Antibody Fv designs against a ROK family protein: mutations across the heavy and light chains

The target is a ROK family protein from Gammaproteobacteria, and the sequence used may be only one domain of it. The ROK family is a large, mostly bacterial group that includes sugar kinases and transcriptional repressors. The site is mostly helical, with a short loop at one edge. It mixes acidic and basic side chains with nonpolar patches and a few small residues. The binder is an antibody Fv, a heavy and a light variable domain. Every structure and every outcome on this page is computed; nothing here has been measured at the bench.

Target sequence: MDDCHISAICKAANKGDLLATEVIEHVGRYLGKAISIAINLFNPQKVVIAGEIIEADKILLPAIQGCINTQVLKNFRQNLPVVTSQLDHQSAIGAFALAKRAMLNGVLLQRLLEN

Starting binder, heavy and light chains: VH: QVQLVQSGAEVKKPGSSVKVSCKASGGNISRSKIGWVRQAPGQGLEWVGSVLAALGLRNYARKFQGRVTITADKSSNIAYMELTSLRFEDTAVYYCARTERAESKDDEKRYRHGMAVWGQGTTVTVSS VL: QSALTQPPSASGSPGQSVTISCTGTYNDLGVFNYVSWYQQHAGKVPKLMIFEDNNRLSGVPDRFSGSKSGNTASLTVSGLQAEDEADYYCSSYIFATGTVVFGGGTKLTVL

The predicted pose of the binder on its target:
């Protein structure tokens, strides 16, 4: 359960490990799709992403933003800041902030175990 | 040091299939992303798809979806591209390439977005 | 046909500068999609020159530079030399899908 810590994957990706980088991008596409649905439903003024995975935000955010650019209504995505928060990992603050943390951990673990 | 060696030229009839191989040497494809790019005679480069061997993640250009299968055999260190229902316009040189490694002059060696290592190409000719 | 539009040809005299443009749709060449540039001499395999918009691959001369603004990426070759005569392709890594699209290519002639 905790043996596949998101922080360890993020650290590897930030150091340039290909596999870890591709995992973070894949997760980012999942998150980006979920975030895009939420933006289209709620038309928020700001999107704040929190959780351990933001440690790899330089890899994560391009994938999320790519999904927003293709899937969100133009009027809703114009001037919509998408930012990360380093607030306590125990909390989330923002318009809707979090894709399911449990879903993210489960998807990553399942992918790693399949190899 | 890292090399990609592709299988030899193929001549195929319309409607048949071709499977091109790409063997990696000097590295392990289980930690690599292998892309496939084709170039028709006198034409430009066209991306076909890719496989990330470790996770089995495959991405295909929309144009080839349903006709292409890209795989990797980690034990033999070989990636494959199979294209079915061949047409005359599929005549091209097919390249494999790795996105495993790119670096700038001032950066550490690390995996970057870009196809830095290319195979020699495999000519596939579709003729009746 | 090509998702990214490049001029079919470009030319310059030795020592001059030439800029090759690469334009795509918002979805194909937006701010977050990574652009690469490839050089291909006649009869040779493509060679990666620029990655992630503006980073030169190790061993690429400083006279090659990349930039991106809006939906347009540019490759600038300054101080043109005879060996720069080749075909040049841009590509975009589409983060939303994990796929790549290429430009149609530009034949650079050194006069």
């Amino acid at each position: 359960m905790d043996d596949c810590h998101i922080s360890a994957i993020c650290k590897a990706a930030n150091k340039g490990d290909l596999l870890a980088t591709e995992v973070i991008e894949h997760v980012g596409r999942y998150l980006g799709k979920a975030i895009s649905i939420a933006i289209n439903l709620f038309n928020p003024q700001k999107v704040v992403i929190a959780g351990e995975i933001i440690e790899a935000d330089k890899i994560l955010l391009p994938a999320i933003q790519g999904c927003i650019n293709t899937q969100v209504l133009k009027n809703f995505r114009q001037n919509l800041p998408v930012v990360t928060s380093q607030l306590d990992h125990q909390s989330a603050i923002g318009a809707f902030a979090l894709a399911k943390r449990a879903m993210l951990n489960g998807v990553l673990l399942q992918r790693l175990l399949e190899n | 040091q890292v090399q990609l060696v592709q299988s030899g030229a193929e001549v195929k009839k319309p409607g048949s299939s071709v499977k091109v191989s790409c063997k990696a040497s000097g590295g392990n494809i289980s930690r690599s992303k292998i892309g496939w790019v084709r170039q028709a005679p006198g034409q430009g480069l066209e991306w076909v798809g890719s496989v990330l061997a470790a996770l089995g993640l495959r991405n295909y250009a929309r144009k080839f979806q349903g006709r292409v299968t890209i795989t990797a055999d980690k034990s033999s260190n070989i990636a494959y591209m199979e294209l079915t229902s061949l047409r005359f316009e599929d005549t091209a040189v097919y390249y494999c390439a790795r996105t495993e490694r790119a670096e700038s002059k001032d950066d550490e060696k690390r995996y970057r977005h870009g196809m830095a290592v290319w195979g020699q190409g495999t000519t596939v000719t579709v003729s009746s | 046909q090509s998702a990214l539009t490049q001029p079919p040809s470009a030319s310059g005299s030795p020592g001059q500068s030439v800029t090759i443009s690469c334009t795509g749709t918002y979805n194909d060449l937006g701010v977050f999609n990574y652009v690469s540039w490839y050089q291909q001499h006649a009869g040779k395999v493509p060679k990666l020159m620029i990655f992630e918009d503006n980073n030169r691959l190790s061993g690429v001369p400083d006279r090659f530079s990349g930039s991106k603004s809006g939906n347009t990426a540019s490759l600038t070759v300054s101080g043109l030399q005879a060996e720069d005569e080749a075909d040049y392709y841009c590509s975009s890594y589409i983060f939303a899908t994990g796929t790549v699209v290429f430009g149609g290519g530009t034949k650079l002639t050194v006069l």

Residues are numbered sequentially along each chain, not by an antibody scheme. In the starting model, the heavy chain covers the target's Asp17 to His26 stretch. Heavy Arg31 forms a salt bridge with target Asp17, heavy Lys33 forms one with target Glu22, and heavy Leu55 sits on target Leu19. The light chain covers target Glu25 and Arg29 and the helical surface from Pro62 to Thr70. Each design below carries one or two mutations and is compared with the running best at that point.

The first design combines heavy L57K with light Y93R. Heavy Leu57, in CDR-H2, rests against target His26. Light Tyr93, in CDR-L3, hydrogen-bonds to target Glu25 and Arg29 and also lies against Glu25. The double mutant is a far poorer predicted binder, so the start remains the running best. The model no longer places the binder with confidence, which leaves no new contacts to read. Losing the tyrosine's aromatic ring and hydroxyl may contribute, but the two mutations cannot be separated here.

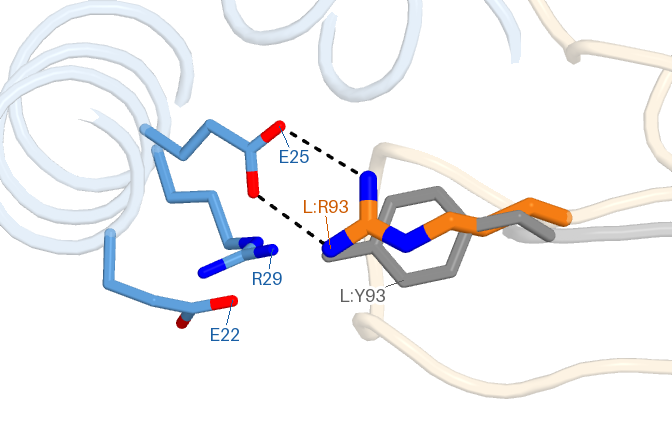
Light Y93R, with the old side chain in gray, the new one in orange and target residues Glu22, Glu25 and Arg29 in blue. Only one of the repeated predictions is pictured each time, with dashes for its possible hydrogen bonds; a bond that most other predictions lack is treated as absent in the text.

Light A96I changes a small CDR-L3 residue that sits against target Gly66. This design is a far poorer predicted binder and is not carried forward. Again the model gives no dependable placement, so there are no contacts to explain the drop. The isoleucine is bulkier than alanine, but that alone is not enough to name a cause.

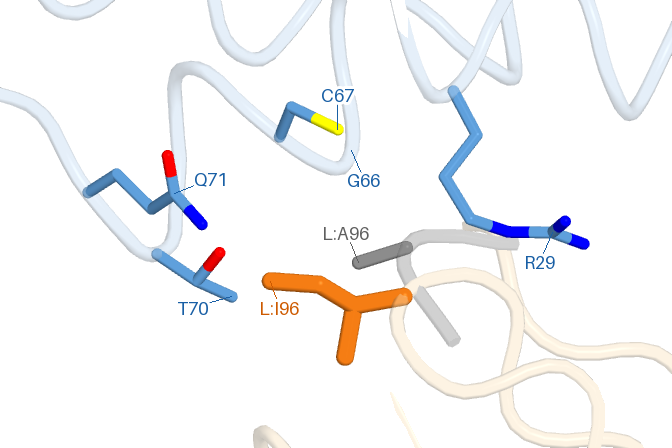
Light A96I, shown with target residues Arg29, Gly66, Cys67, Thr70 and Gln71.

Light G98Y puts a large aromatic side chain where there was none. Gly98, also in CDR-L3, makes only marginal contact with target Arg29. The result is a far poorer predicted binder, and the start still stands as the running best. The confident placement is lost here too. Size is the likely problem, since tyrosine needs room that glycine does not.

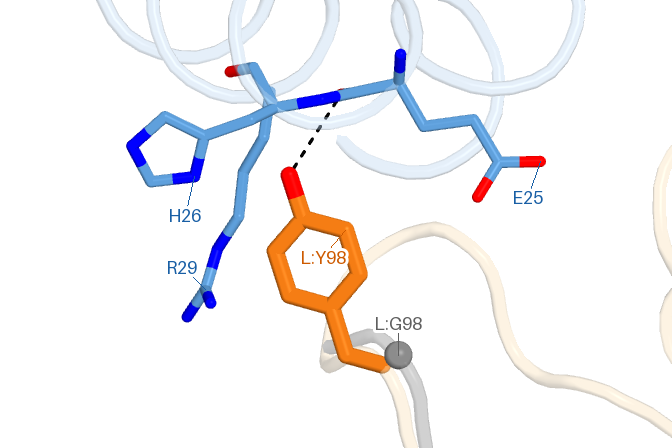
Light G98Y, shown with target residues Glu25, His26 and Arg29.

Heavy L52V trims a CDR-H2 side chain that lies against target Glu22. It is a better predicted binder and becomes the running best. Val52 keeps the contact with Glu22. Around it, heavy Lys33 now also touches target Leu18 and heavy Leu55 reaches target Val23, while heavy Arg110 loses a hydrogen bond to the backbone of target Asn14 and light Phe95 loses its contact with target Ala63. A slightly smaller nonpolar side chain may simply fit better here.

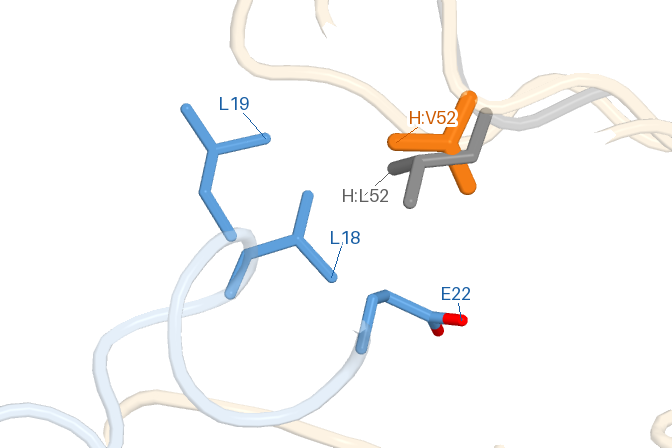
Heavy L52V, shown with target residues Leu18, Leu19 and Glu22.

The next design pairs heavy R110L with light F95V. In the running best, heavy Arg110 in CDR-H3 comes only marginally near target Lys15 and Gly16. Light Phe95 lies against target Glu25 and Pro62, and its backbone hydrogen-bonds to target Arg29. Together the mutations give a better predicted binder, which replaces the running best. Leu110 now rests on target Ile59, and Val95 keeps the backbone hydrogen bond while sitting on target Ala63. Some contacts disappear: heavy Lys33 with target Leu18, and heavy Tyr111 with target Leu18 and Thr21. Replacing a positive charge near Lys15 with a nonpolar side chain plausibly helps, though the share of each mutation is unknown.

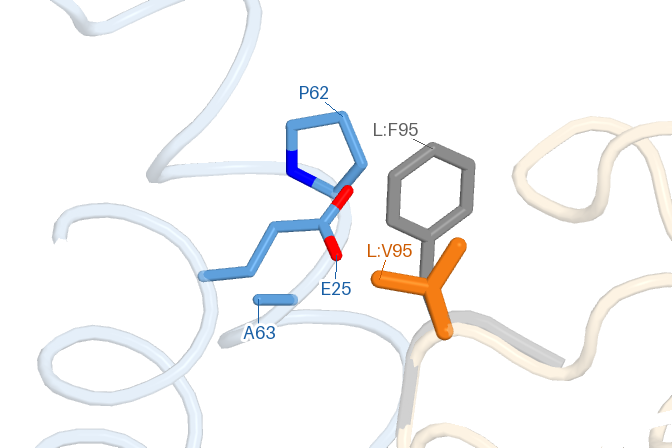
Light F95V, shown with target residues Glu25, Pro62 and Ala63.

Heavy L57Y/T99V changes two heavy-chain loops at once. Leu57 sits against target His26, and Thr99, in CDR-H3, against target Leu18. The design comes out level with the running best as a predicted binder, and the running best is kept. Tyr57 touches target Glu22 as well as His26, while Val99 has only a slight contact with Leu18. The wider reach of the tyrosine may be offset by the weaker contact at position 99.

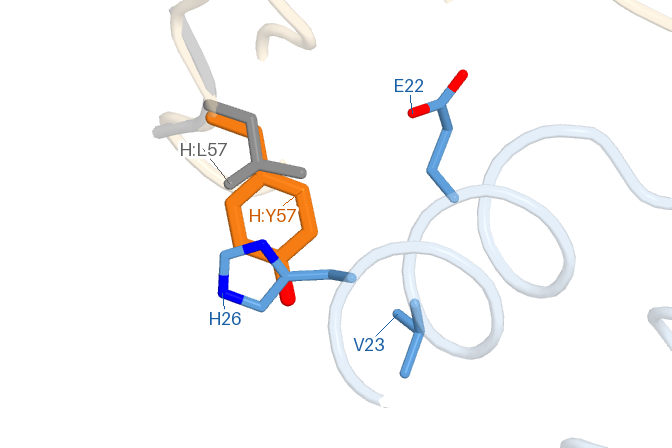
Heavy L57Y, shown with target residues Glu22, Val23 and His26.

Heavy T99R is tried together with light Y26L. Thr99 touches target Leu18, and light Tyr26, in CDR-L1, both hydrogen-bonds to and lies against target Asn69. As a predicted binder this design is about equal to the running best, which does not change. Arg99 gains a salt bridge with target Glu22 and a hydrogen bond to the backbone of Leu18. Leu26 keeps its contact with Asn69 but not the hydrogen bond, and heavy Arg31 loses its salt bridge with target Asp17. New polar contacts in one place may be paid for by those lost elsewhere.

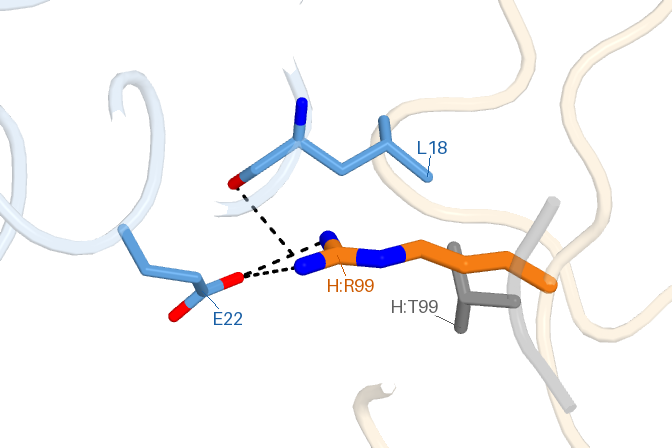
Heavy T99R, shown with target residues Leu18 and Glu22.

Light G98S returns to the glycine beside target Arg29, this time with a small polar side chain. Its predicted binding is about the same, so the running best stays in place. Ser98 has only marginal contact with target Glu22 and Arg29. Heavy Arg31 loses its salt bridge with target Asp17, and heavy Ala54 its contact with target Leu19. Serine is probably small enough to be tolerated where tyrosine is not, but it adds little.

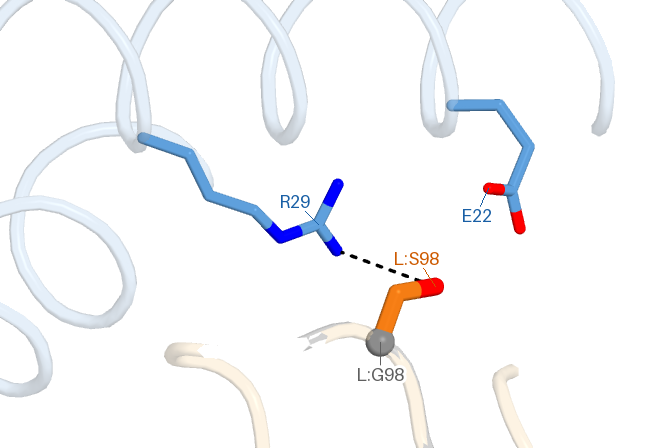
Light G98S, with the old binder laid onto the new pose and target residues Glu22 and Arg29 shown.

Light Y93T tests the tyrosine at position 93 on its own. Tyr93 still hydrogen-bonds to target Glu25 and Arg29 and lies against Glu25. The design is a poorer predicted binder and is set aside. Thr93 holds no steady contact with the target, and the heavy Arg31 salt bridge with target Asp17 is also gone. Threonine has a hydroxyl but is much smaller and has no aromatic ring, so it likely cannot replace what tyrosine does here.

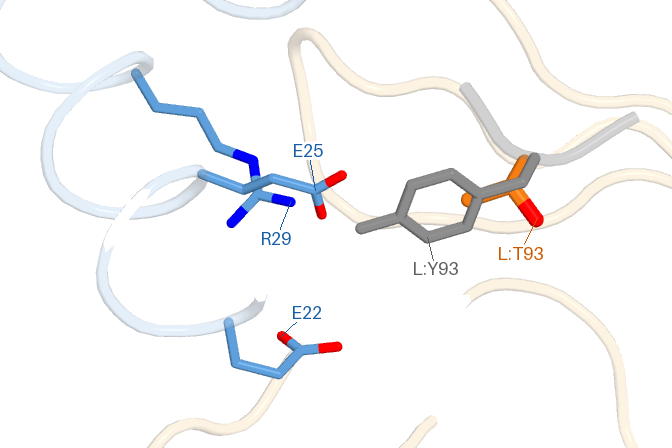
Light Y93T, shown with target residues Glu22, Glu25 and Arg29.

Light N27S/A96Y changes two light-chain loops. Asn27, in CDR-L1, lies against target Thr70, and Ala96 against target Gly66 and Cys67. This design is neither better nor worse than the running best as a predicted binder, and it is not carried forward. Tyr96 spreads over target Ala63, Gly66, Cys67 and Thr70, while Ser27 keeps only a slight contact with Thr70. Heavy Arg101 loses a hydrogen bond to the backbone of target Lys15. In this background a large side chain at position 96 appears tolerable, so bulk alone does not explain the result for isoleucine.

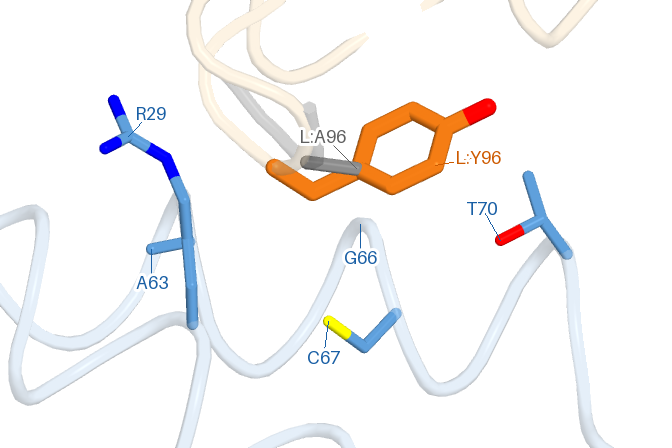
Light A96Y, shown with target residues Arg29, Ala63, Gly66, Cys67 and Thr70.

Light A96K puts a long, positively charged side chain at the same position, where Ala96 touches target Gly66 and Cys67. It is a poorer predicted binder, and the running best holds. This happens even though Lys96 gains contacts: it hydrogen-bonds to target Thr70, lies against Gly66, Cys67 and Thr70, and makes a backbone hydrogen bond to target Arg29. A likely cost is the positive charge, brought close to Arg29 with no acidic partner among its contacts.

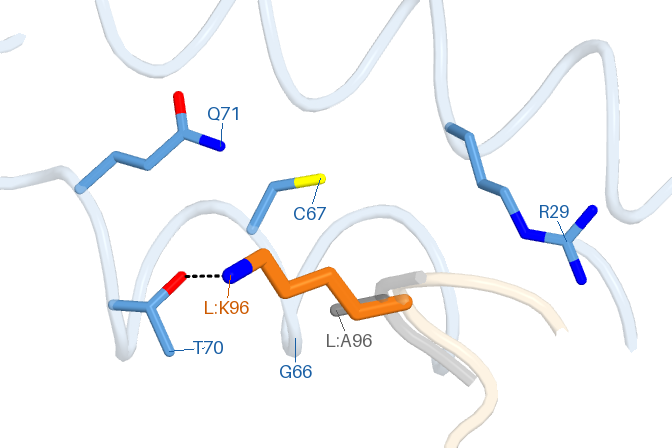
Light A96K, shown with target residues Arg29, Gly66, Cys67, Thr70 and Gln71.

Heavy T99V, seen earlier beside another mutation, now comes with light F32L. Thr99 sits against target Leu18, and light Phe32, in CDR-L1, against target Pro62. The pair is a better predicted binder and becomes the running best. Val99 keeps its contact with Leu18, and Leu32 touches target Gln65 as well as Pro62. This comes despite losses: heavy Arg101 no longer hydrogen-bonds to the backbone of target Lys15, and light Tyr26 no longer contacts target Asn69. Nonpolar side chains against Leu18 and Pro62 are a reasonable match, but the gain belongs to the pair.

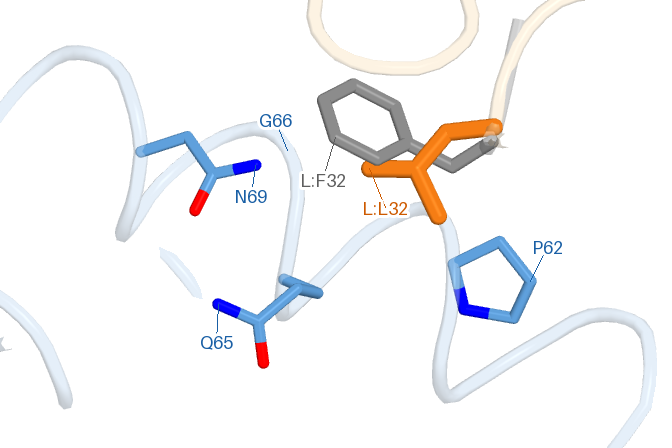
Light F32L, shown with target residues Pro62, Gln65, Gly66 and Asn69.

Heavy R112Y/light V95I follows. Heavy Arg112, in CDR-H3, lies against target Thr21. Light Val95 sits on target Pro62 and Ala63, with its backbone hydrogen-bonded to target Arg29. The predicted binding is essentially unchanged, and the running best remains. Ile95 keeps all of those contacts and adds target Glu25, while Tyr112 has only a marginal contact with target Leu18. Isoleucine is chemically close to valine, which fits the small effect.

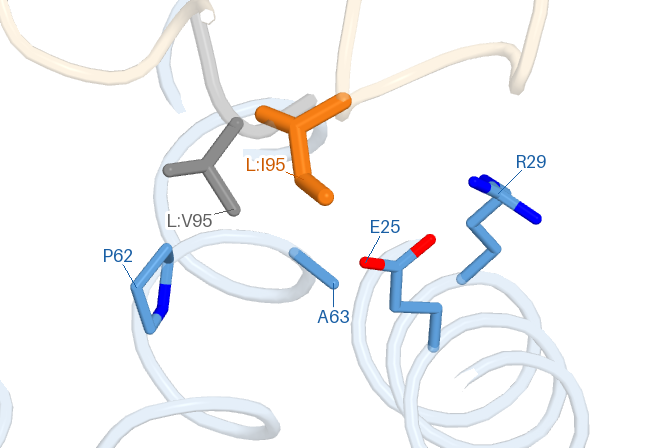
Light V95I, shown with target residues Glu25, Arg29, Pro62 and Ala63.

Heavy V52I/light L32F enlarges one side chain in each domain. Val52 touches target Glu22, and Leu32 touches target Pro62 and Gln65. This design is a poorer predicted binder and does not replace the running best. Ile52 still lies against Glu22, but Phe32 sits on target Gly66 and Asn69 instead. Light Tyr26 regains contact with Asn69, while heavy Arg31 loses its salt bridge with target Asp17 and heavy Ala54 its contact with target Leu19. The added bulk may disturb the fit, though the contacts do not show which mutation matters more.

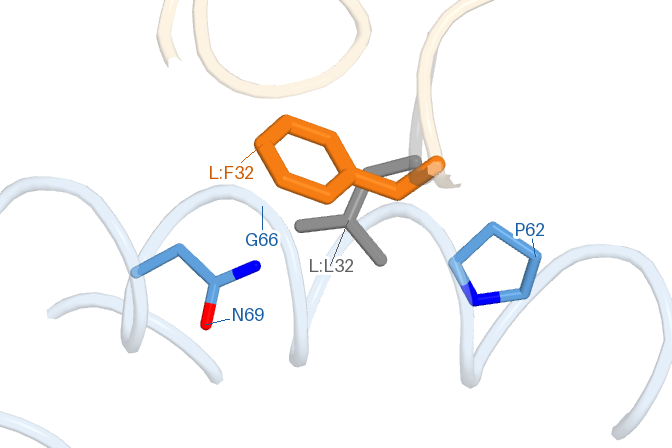
Light L32F, with the old binder laid onto the new pose and target residues Pro62, Gly66 and Asn69 shown.

Heavy V52Y places a large aromatic side chain at the CDR-H2 position that touches target Glu22. It is a poorer predicted binder, and the running best is unchanged. Tyr52 itself gains contacts with target Leu18 and Leu19 and a hydrogen bond to the backbone of Leu19, and heavy Leu55 now touches Glu22. In exchange, heavy Arg31 loses both its salt bridge with target Asp17 and its contact with Leu19, and heavy Ala54 also leaves Leu19. The larger side chain probably displaces its neighbors.

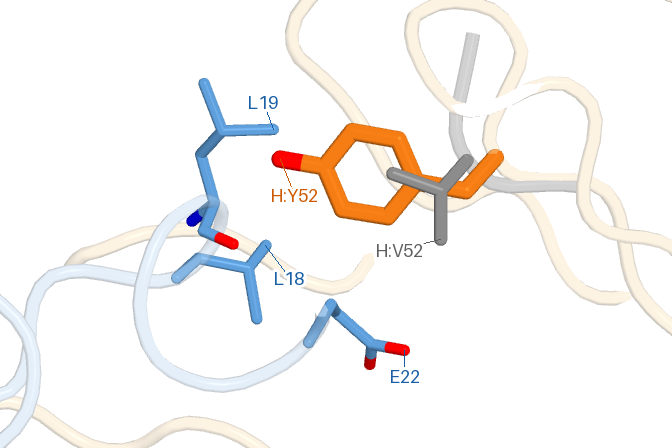
Heavy V52Y, shown with target residues Leu18, Leu19 and Glu22.

The overall best is therefore the design carrying heavy L52V/T99V/R110L and light F32L/F95V. It is a far better predicted binder than the start, and its modeled interface is confident.

Final binder, heavy and light chains: VH: QVQLVQSGAEVKKPGSSVKVSCKASGGNISRSKIGWVRQAPGQGLEWVGSVVAALGLRNYARKFQGRVTITADKSSNIAYMELTSLRFEDTAVYYCARVERAESKDDEKLYRHGMAVWGQGTTVTVSS VL: QSALTQPPSASGSPGQSVTISCTGTYNDLGVLNYVSWYQQHAGKVPKLMIFEDNNRLSGVPDRFSGSKSGNTASLTVSGLQAEDEADYYCSSYIVATGTVVFGGGTKLTVL

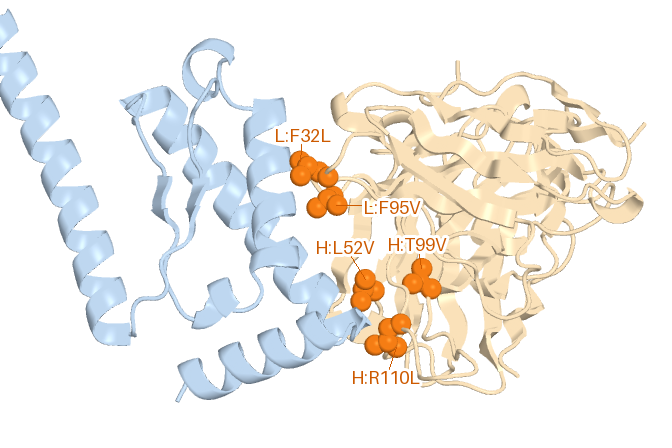
The whole final complex, with the target in pale blue, the binder in pale orange and the side chains that differ from the start as orange spheres.

Taken together, the predictions favor a binder that meets this target's charges with a few well-placed polar residues and covers the rest with modest nonpolar ones. On the heavy chain, Arg31 and Lys33 pair with target Asp17 and Glu22; neither is mutated here, so their importance is inferred from contacts alone. Position 52 favors a compact nonpolar side chain: valine does better than leucine, and tyrosine does worse despite touching more of the target. Positions 99 and 110 accept valine and leucine in the best design, but those gains came in pairs. On the light chain, Tyr93 is the clearest one to keep, because threonine alone weakens the predicted binding. Position 95 suits valine or isoleucine, and position 32 carries leucine in the best design, though neither is tested alone. Position 98 should stay small, as glycine or serine. At position 96, alanine is the safe choice; isoleucine and lysine both hurt, while tyrosine is tolerated alongside a second mutation. The main things to avoid are large side chains at heavy 52 and light 98, a positive charge at light 96, and the assumption that more contacts mean better predicted binding.